User: The target is a STAS/SEC14 domain-containing protein from Neiella, possibly just one domain of it, and the binder is a nanobody.

Target sequence: MTLVHGEFDVSVEGNIIHIVMAGSFNEYTIEAISKLIEQAIVGLENRPFYMLIDIRHVDGGTPEAYEASAEFNLWLDQQNLVAKALITKSVLFQQINESRVREHSSQRVAYFDNVDAAKRWFESFE

Starting nanobody: EVQLVESGGGVVQPGGSLRLSCVASRITGPLFFMAWYRQTPGNQRDWLATIGLVGLTSYADSVKGRFTVSRDNAKNTVYLQMNSLRPEDTALYYCRDGFHKYWGQGTLVTVSS

Where is the site?

Advisor: It is a mostly helical surface, spanning target Glu27 to Val42 and Ala68 to Gln79, that mixes glutamates with hydrophobic residues such as Phe72 and Trp75. Numbering is sequential along each chain, with no antibody scheme. All structures and binding effects here are computed, not measured. Each variant is compared with the baseline, the best design so far.

User: Nanobody His100, in CDR3, lies against target Tyr28 and Glu31 and hydrogen-bonds to the latter. What does His100→Arg do?

Advisor: The predicted effect is negative. Arginine keeps the Tyr28 contact and forms a salt bridge with Glu31, but loses its packing on that glutamate. The compact ring may fit better than a flexible charged chain.

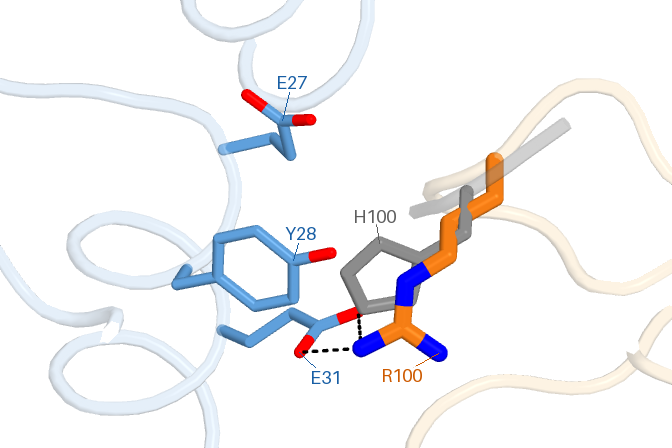
His100→Arg beside target Glu27, Tyr28 and Glu31, with the old side chain gray, the new one orange and target residues blue. These views use one predicted model apiece and draw its polar contacts as dashes; the text goes by what most predictions agree on, which may be fewer bonds.

User: In CDR2, Leu56 packs against target Glu38, Ile41, Val42 and Trp75, and its backbone hydrogen-bonds to Glu38 and Trp75. What about Leu56→Ser together with His100→Arg?

Advisor: Computed binding goes down sharply, and no reliable pose emerges. Arg100 alone costs less, so serine probably adds to the damage, perhaps by offering too little nonpolar surface to this patch.

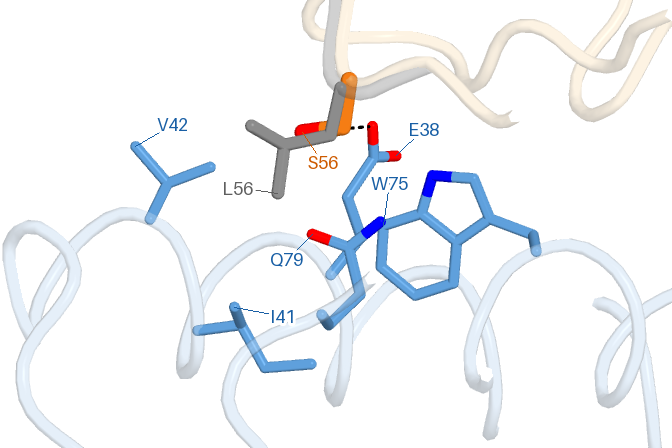
Leu56→Ser with target Glu38, Ile41, Val42 and Trp75.

User: Phe99 of CDR3 touches target Glu31, Ser34, Ala68, Glu71 and Phe72. How does Phe99→Gly fare?

Advisor: It comes out far behind in the prediction, with no dependable placement on the target. Glycine removes a ring that bridges two helical stretches, probably leaving a gap and loosening the loop.

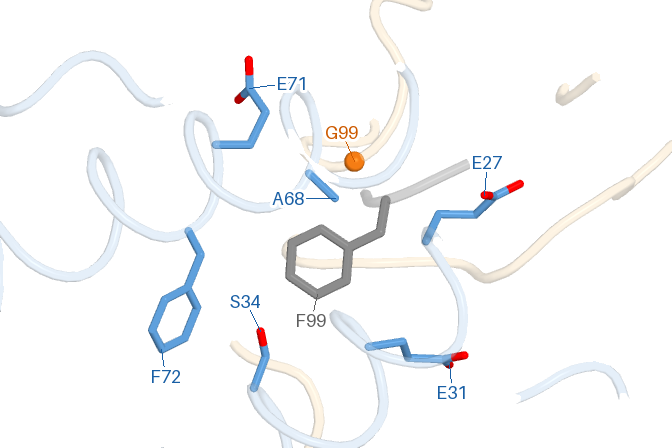
Phe99→Gly with target Glu31, Ser34, Ala68, Glu71 and Phe72.

User: Ser58 of CDR2 rests on target Trp75 and Gln78, hydrogen-bonding to Gln78 and the Leu74 backbone. And Ser58→Gly?

Advisor: This variant scores above the baseline in the prediction and replaces it. Glycine only grazes target Trp75, Gln78 and Gln79. Nanobody Lys64 gains a hydrogen bond to Gln78, while nanobody Tyr59 loses its backbone bond there. Removing the side chain may let the surfaces settle more comfortably, outweighing the lost bonds.

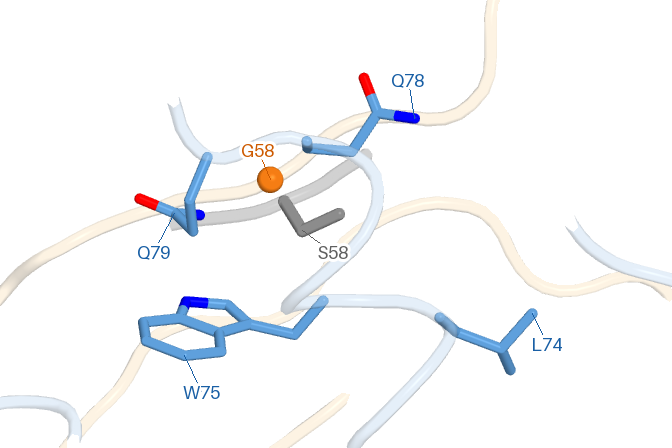
Ser58→Gly with target Leu74, Trp75, Gln78 and Gln79.

User: In CDR1, Phe33 contacts target Ser34, Glu38, Phe72 and Trp75. What happens with Phe33→Met?

Advisor: Computed binding is about unchanged, so Phe33 stays. Methionine keeps the Phe72 and Trp75 contacts, and neighboring nanobody Phe32 picks up target Ser34. A flexible hydrophobic chain seems an adequate substitute for the ring.

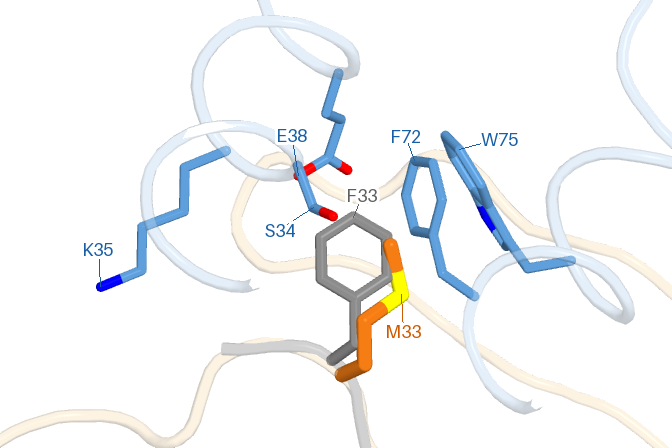
Phe33→Met with target Ser34, Glu38, Phe72 and Trp75.

User: Leu56 covers the target's Ile41, Val42 and Trp75 patch, and Thr57 makes a backbone hydrogen bond to target Gln79. What about Leu56→Arg with Thr57→Trp?

Advisor: The predicted effect is strongly negative. Yet Arg56 retains leucine's contacts and adds hydrogen bonds to target Asn46 and Gln79, while Trp57 keeps the backbone bond. The contacts do not explain the drop, and neither replacement can be singled out.

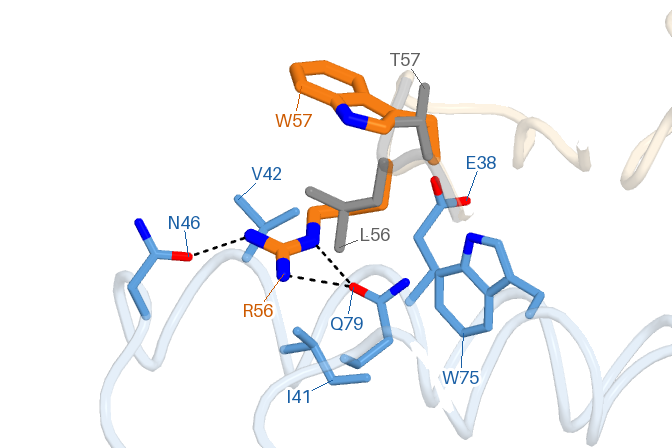
Leu56→Arg and Thr57→Trp with target Glu38, Ile41, Val42, Asn46, Trp75 and Gln79.

User: Gly58 just brushes target Trp75, Gln78 and Gln79. How does Gly58→Asn compare?

Advisor: It falls far behind in the prediction, and its pose is uncertain. Asparagine can form hydrogen bonds, but there is probably too little room here for its side chain.

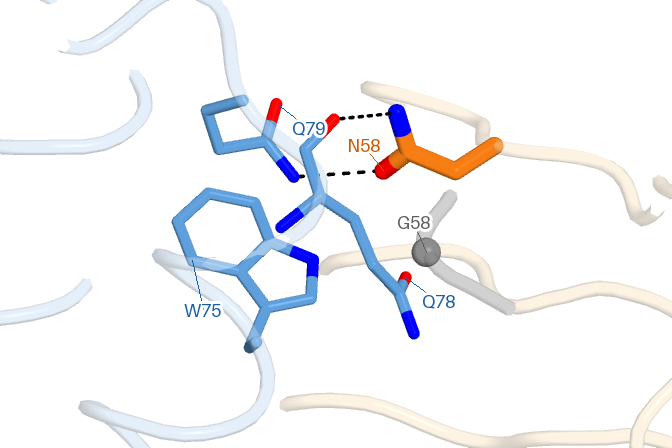
Gly58→Asn with target Trp75, Gln78 and Gln79.

User: Gly52 in CDR2 makes only glancing contact with target Glu38 and Trp75, while His100 sits against target Tyr28 and Glu31. What do Gly52→Leu and His100→Arg do together?

Advisor: Computed binding goes down a long way. The nanobody shifts: Leu52 meets target Asp9, Arg100 has no stable partner, and nanobody Phe33 leaves target Ser34, Glu38 and Trp75. Arg100 is already unfavorable alone, and this pair says little about how leucine would fit in the original pose.

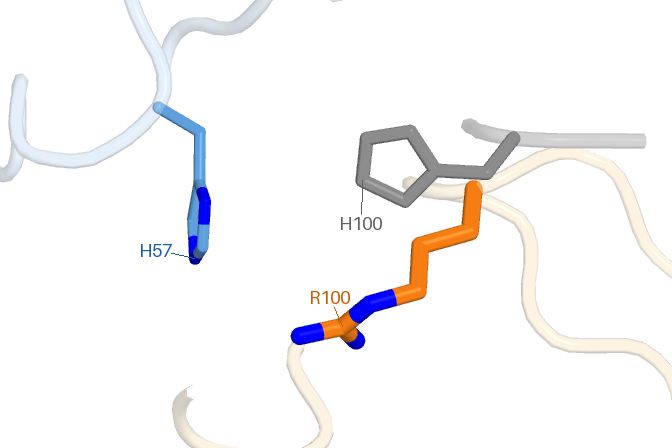
His100→Arg near target His57, with the old binder laid onto the new pose.

User: In this baseline, Phe99 lies against target Glu31, Ser34, Ala68 and Phe72. What about Phe99→Tyr?

Advisor: Tyrosine scores below phenylalanine in the prediction. It gains target Ile30 and a hydrogen bond to Ser34, but loses Phe72. The hydroxyl may pull the ring from its best position, or cost more to bury than the bond repays.

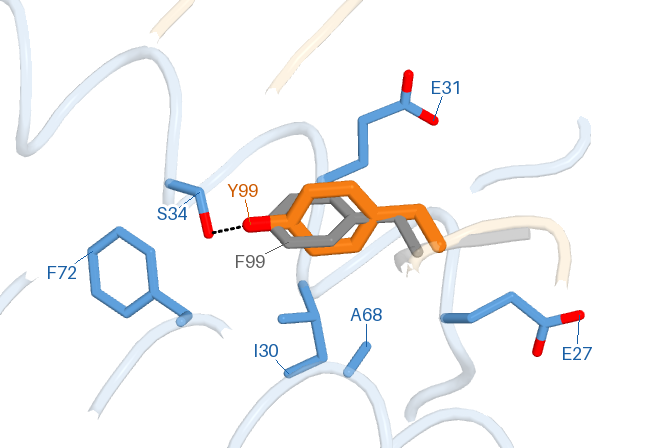
Phe99→Tyr with target Ile30, Glu31, Ser34, Ala68 and Phe72.

User: Tyr59 of CDR2 hardly reaches target Gln78. What does Tyr59→Ser do?

Advisor: The predicted effect is neutral, and Tyr59 is kept. Serine is just as peripheral to Gln78, which suggests that the ring contributes little to the interface.

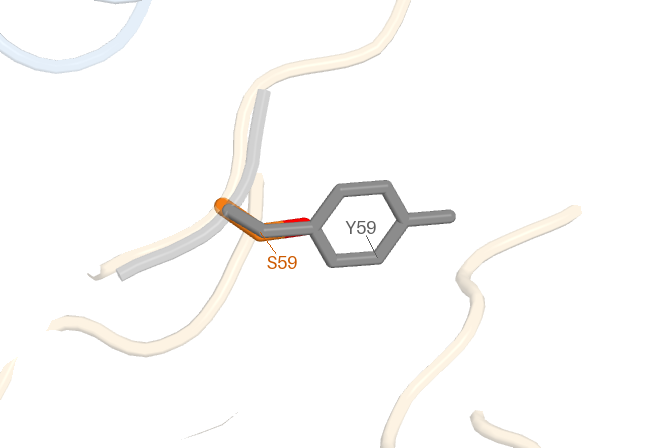
Tyr59→Ser, with no target residue close enough to be drawn.

User: Back at Gly58, with its faint contact with target Trp75, Gln78 and Gln79, how does Gly58→Leu fare?

Advisor: Computed binding goes down steeply, with no trustworthy pose. Polar asparagine and nonpolar leucine both do badly, and even serine trails glycine, so size is the likely constraint.

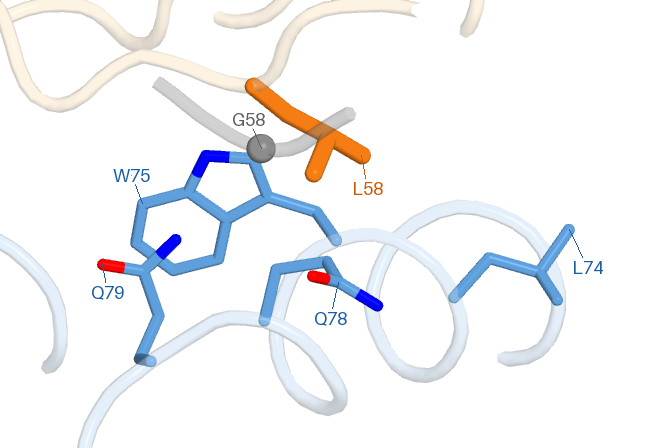
Gly58→Leu with target Leu74, Trp75, Gln78 and Gln79.

User: Gly52 skims target Glu38 and Trp75, and Val54, also in CDR2, packs on Glu38 and bonds to it through the backbone. What about Gly52→Leu with Val54→Leu?

Advisor: The pair comes out ahead in the prediction and becomes the baseline, with Gly58 retained. Leu52 packs against target Glu38 and Trp75. Leu54 keeps valine's contacts and extends to target Gln39 and Val42. In the nanobody's CDR1, Phe32 gains target Ser34, Glu38 and Phe72, while Phe33 gives up Ser34, Glu38 and Trp75.

Fuller nonpolar coverage around Glu38 may explain the gain, though neither leucine can take the credit alone. Leu52 also appears in the shifted variant with Arg100, so its effect seems to depend on accompanying replacements.

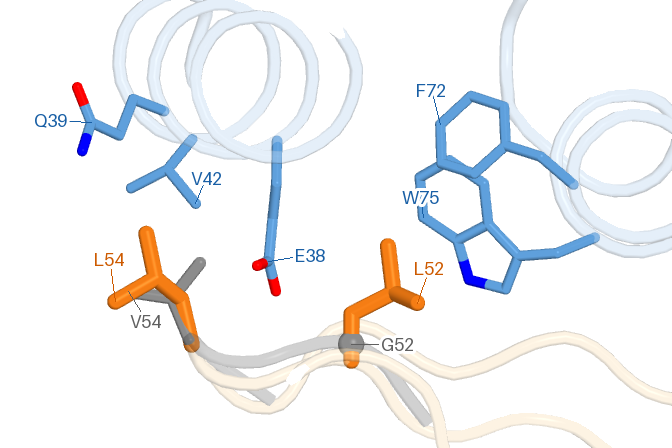
Gly52→Leu and Val54→Leu with target Glu38, Gln39, Val42, Phe72 and Trp75.

User: Phe33 now touches target Glu71 and Phe72. What does Phe33→Met do in this setting?

Advisor: It comes out level in the prediction and is not adopted. Methionine holds both contacts, again suggesting that this position needs no aromatic ring.

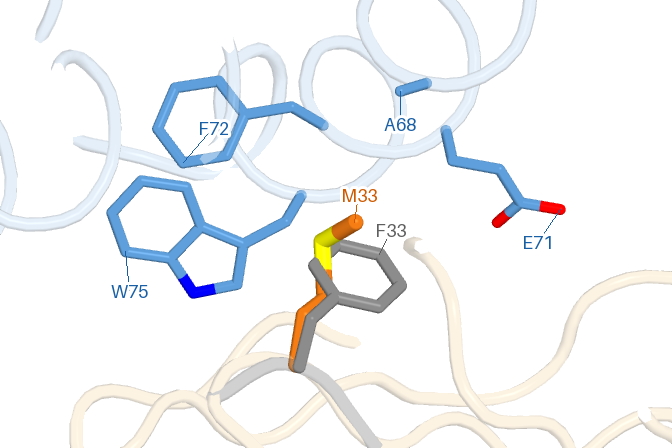
Phe33→Met with target Glu71, Phe72 and Trp75.

User: Suppose Phe33→Met comes with Leu56→Thr, replacing the leucine that lies on target Glu38, Ile41, Val42 and Trp75?

Advisor: Computed binding holds about steady, and the baseline stands. Met33 keeps target Glu71 and Phe72. Thr56 loses Ile41 and Val42, but still packs on Glu38 and Trp75 and hydrogen-bonds to both. Nanobody Gly55 loses its backbone bond to Glu38.

Polar bonds may offset the lost packing. Threonine's extra methyl group, or the two added leucines nearby, could explain why it is tolerated where serine apparently is not.

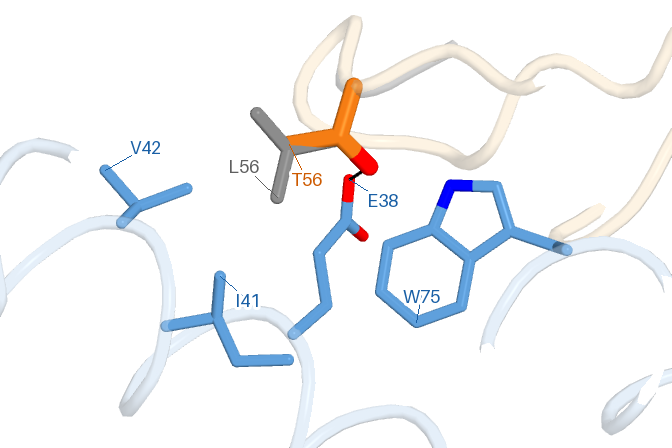
Leu56→Thr with target Glu38, Ile41, Val42 and Trp75.

User: Arg96 of CDR3 packs against target Glu71 and forms a salt bridge with it. What about Arg96→Ser?

Advisor: The predicted effect is negligible, so Arg96 remains. Serine makes no lasting target contact, and nanobody Phe32 loses target Phe72. The salt bridge may barely repay the cost of taking its charges out of water.

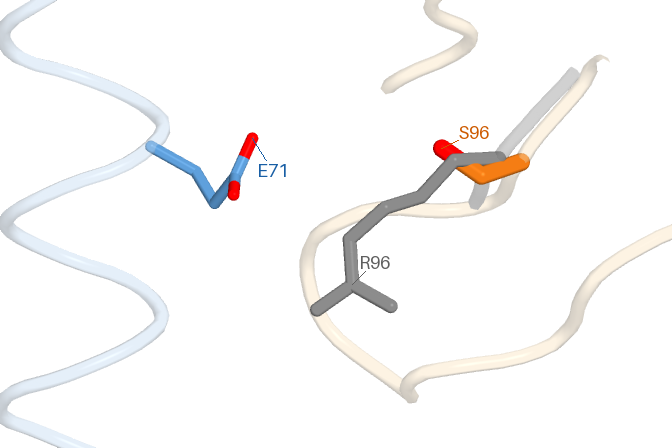
Arg96→Ser with target Glu71.

User: Phe32 spans target Glu31, Ser34, Lys35, Glu38 and Phe72, while Leu54 covers target Glu38, Gln39 and Val42. How do Phe32→Asn and Leu54→Glu fare together?

Advisor: They score far below the baseline in the prediction, without a credible pose. Asparagine removes a broad packing surface, and glutamate would put a negative charge beside target Glu38. Either or both could be responsible.

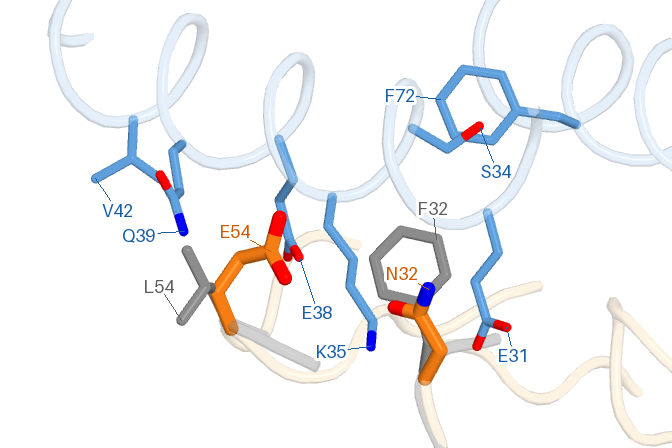
Phe32→Asn and Leu54→Glu, laid onto the baseline pose, with target Glu31, Lys35, Glu38, Val42 and Phe72.

User: And Arg96→Asn, at the salt bridge with target Glu71?

Advisor: Computed binding stays much the same, as does the baseline. Like serine, asparagine finds no steady partner, and nanobody Phe32 again loses target Phe72. The charge pair looks dispensable.

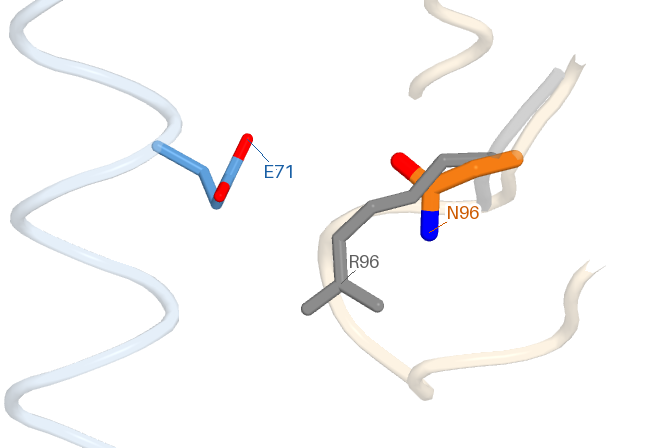
Arg96→Asn with target Glu71.

User: Leu52 sits against target Glu38 and Trp75, and Arg96 pairs with target Glu71. What about Leu52→Tyr with Arg96→Asn?

Advisor: The predicted effect is heavily negative, and the nanobody cannot be placed with confidence. Since Asn96 alone is neutral, tyrosine is the likely cause. Its long, rigid side chain may overfill the space that leucine occupies.

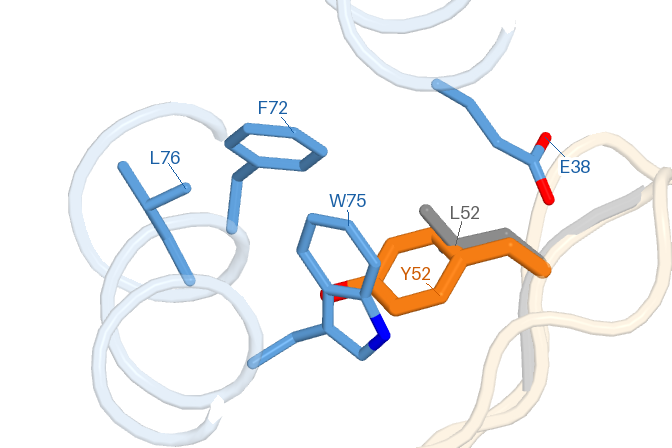
Leu52→Tyr, laid onto the baseline pose, with target Glu38, Phe72, Trp75 and Leu76.

User: Phe32 contacts target Glu31, Ser34, Lys35, Glu38 and Phe72, whereas Tyr59 only grazes target Gln78. What do Phe32→Tyr and Tyr59→Thr do?

Advisor: This variant comes out behind in the prediction. Tyr32 hydrogen-bonds to Glu38 and the Ser34 backbone, but its packing shrinks to Ser34 and Lys35. Thr59 remains marginal. The earlier tolerance of Ser59 points toward Tyr32 as the cause, though neither replacement is tested alone.

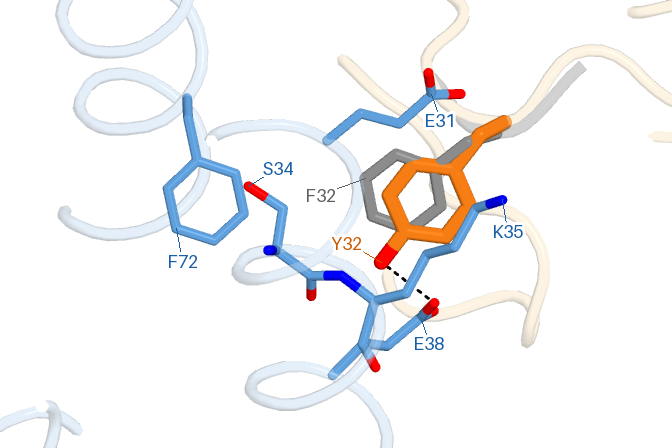
Phe32→Tyr with target Glu31, Ser34, Lys35, Glu38 and Phe72.

User: Which design is best overall?

Advisor: The one carrying Gly52→Leu, Val54→Leu and Ser58→Gly. It scores far above the starting nanobody in predicted binding, and its interface is modelled with confidence.

Final sequence: EVQLVESGGGVVQPGGSLRLSCVASRITGPLFFMAWYRQTPGNQRDWLATILLLGLTGYADSVKGRFTVSRDNAKNTVYLQMNSLRPEDTALYYCRDGFHKYWGQGTLVTVSS

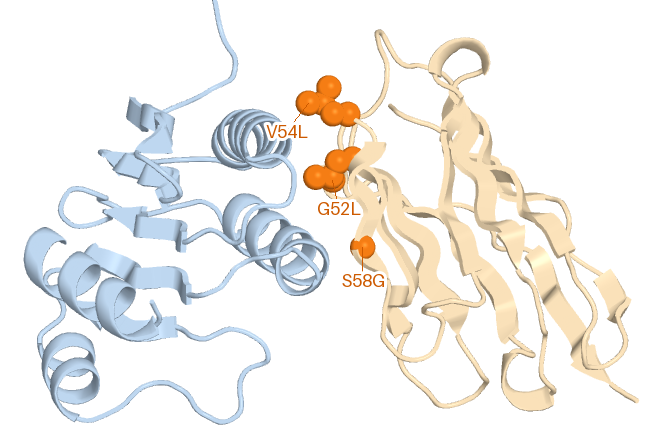
The final complex, with the target pale blue, the binder pale orange and side chains that differ from the start as orange spheres.

User: What does this target want from a binder?

Advisor: The predictions favor close nonpolar packing around a set of backbone hydrogen bonds. Nanobody residues 53 to 56 bond to target Glu38 through their backbone, with Leu52 and Leu54 together covering the surface from Trp75 to Val42. Nanobody position 56 suits leucine, with threonine tolerated, and position 58 does best as glycine beside target Trp75 and Gln78.

Phenylalanine is favored at nanobody position 99, against target Ile30, Glu31, Ser34 and Ala68, and probably at position 32, which reaches target Phe72. Histidine is preferred to arginine at 100. Nanobody position 33 accepts methionine, and positions 59 and 96 accept smaller polar residues.

The predictions disfavor added bulk at nanobody position 58, glycine or tyrosine at 99, and probably tyrosine at 52 or serine at 56. Evidence against asparagine or tyrosine at 32, glutamate at 54, arginine at 56 and tryptophan at 57 comes only from paired replacements. On this glutamate-rich surface, an extra salt bridge or hydrogen bond is no guarantee of better predicted binding, especially when it costs packing.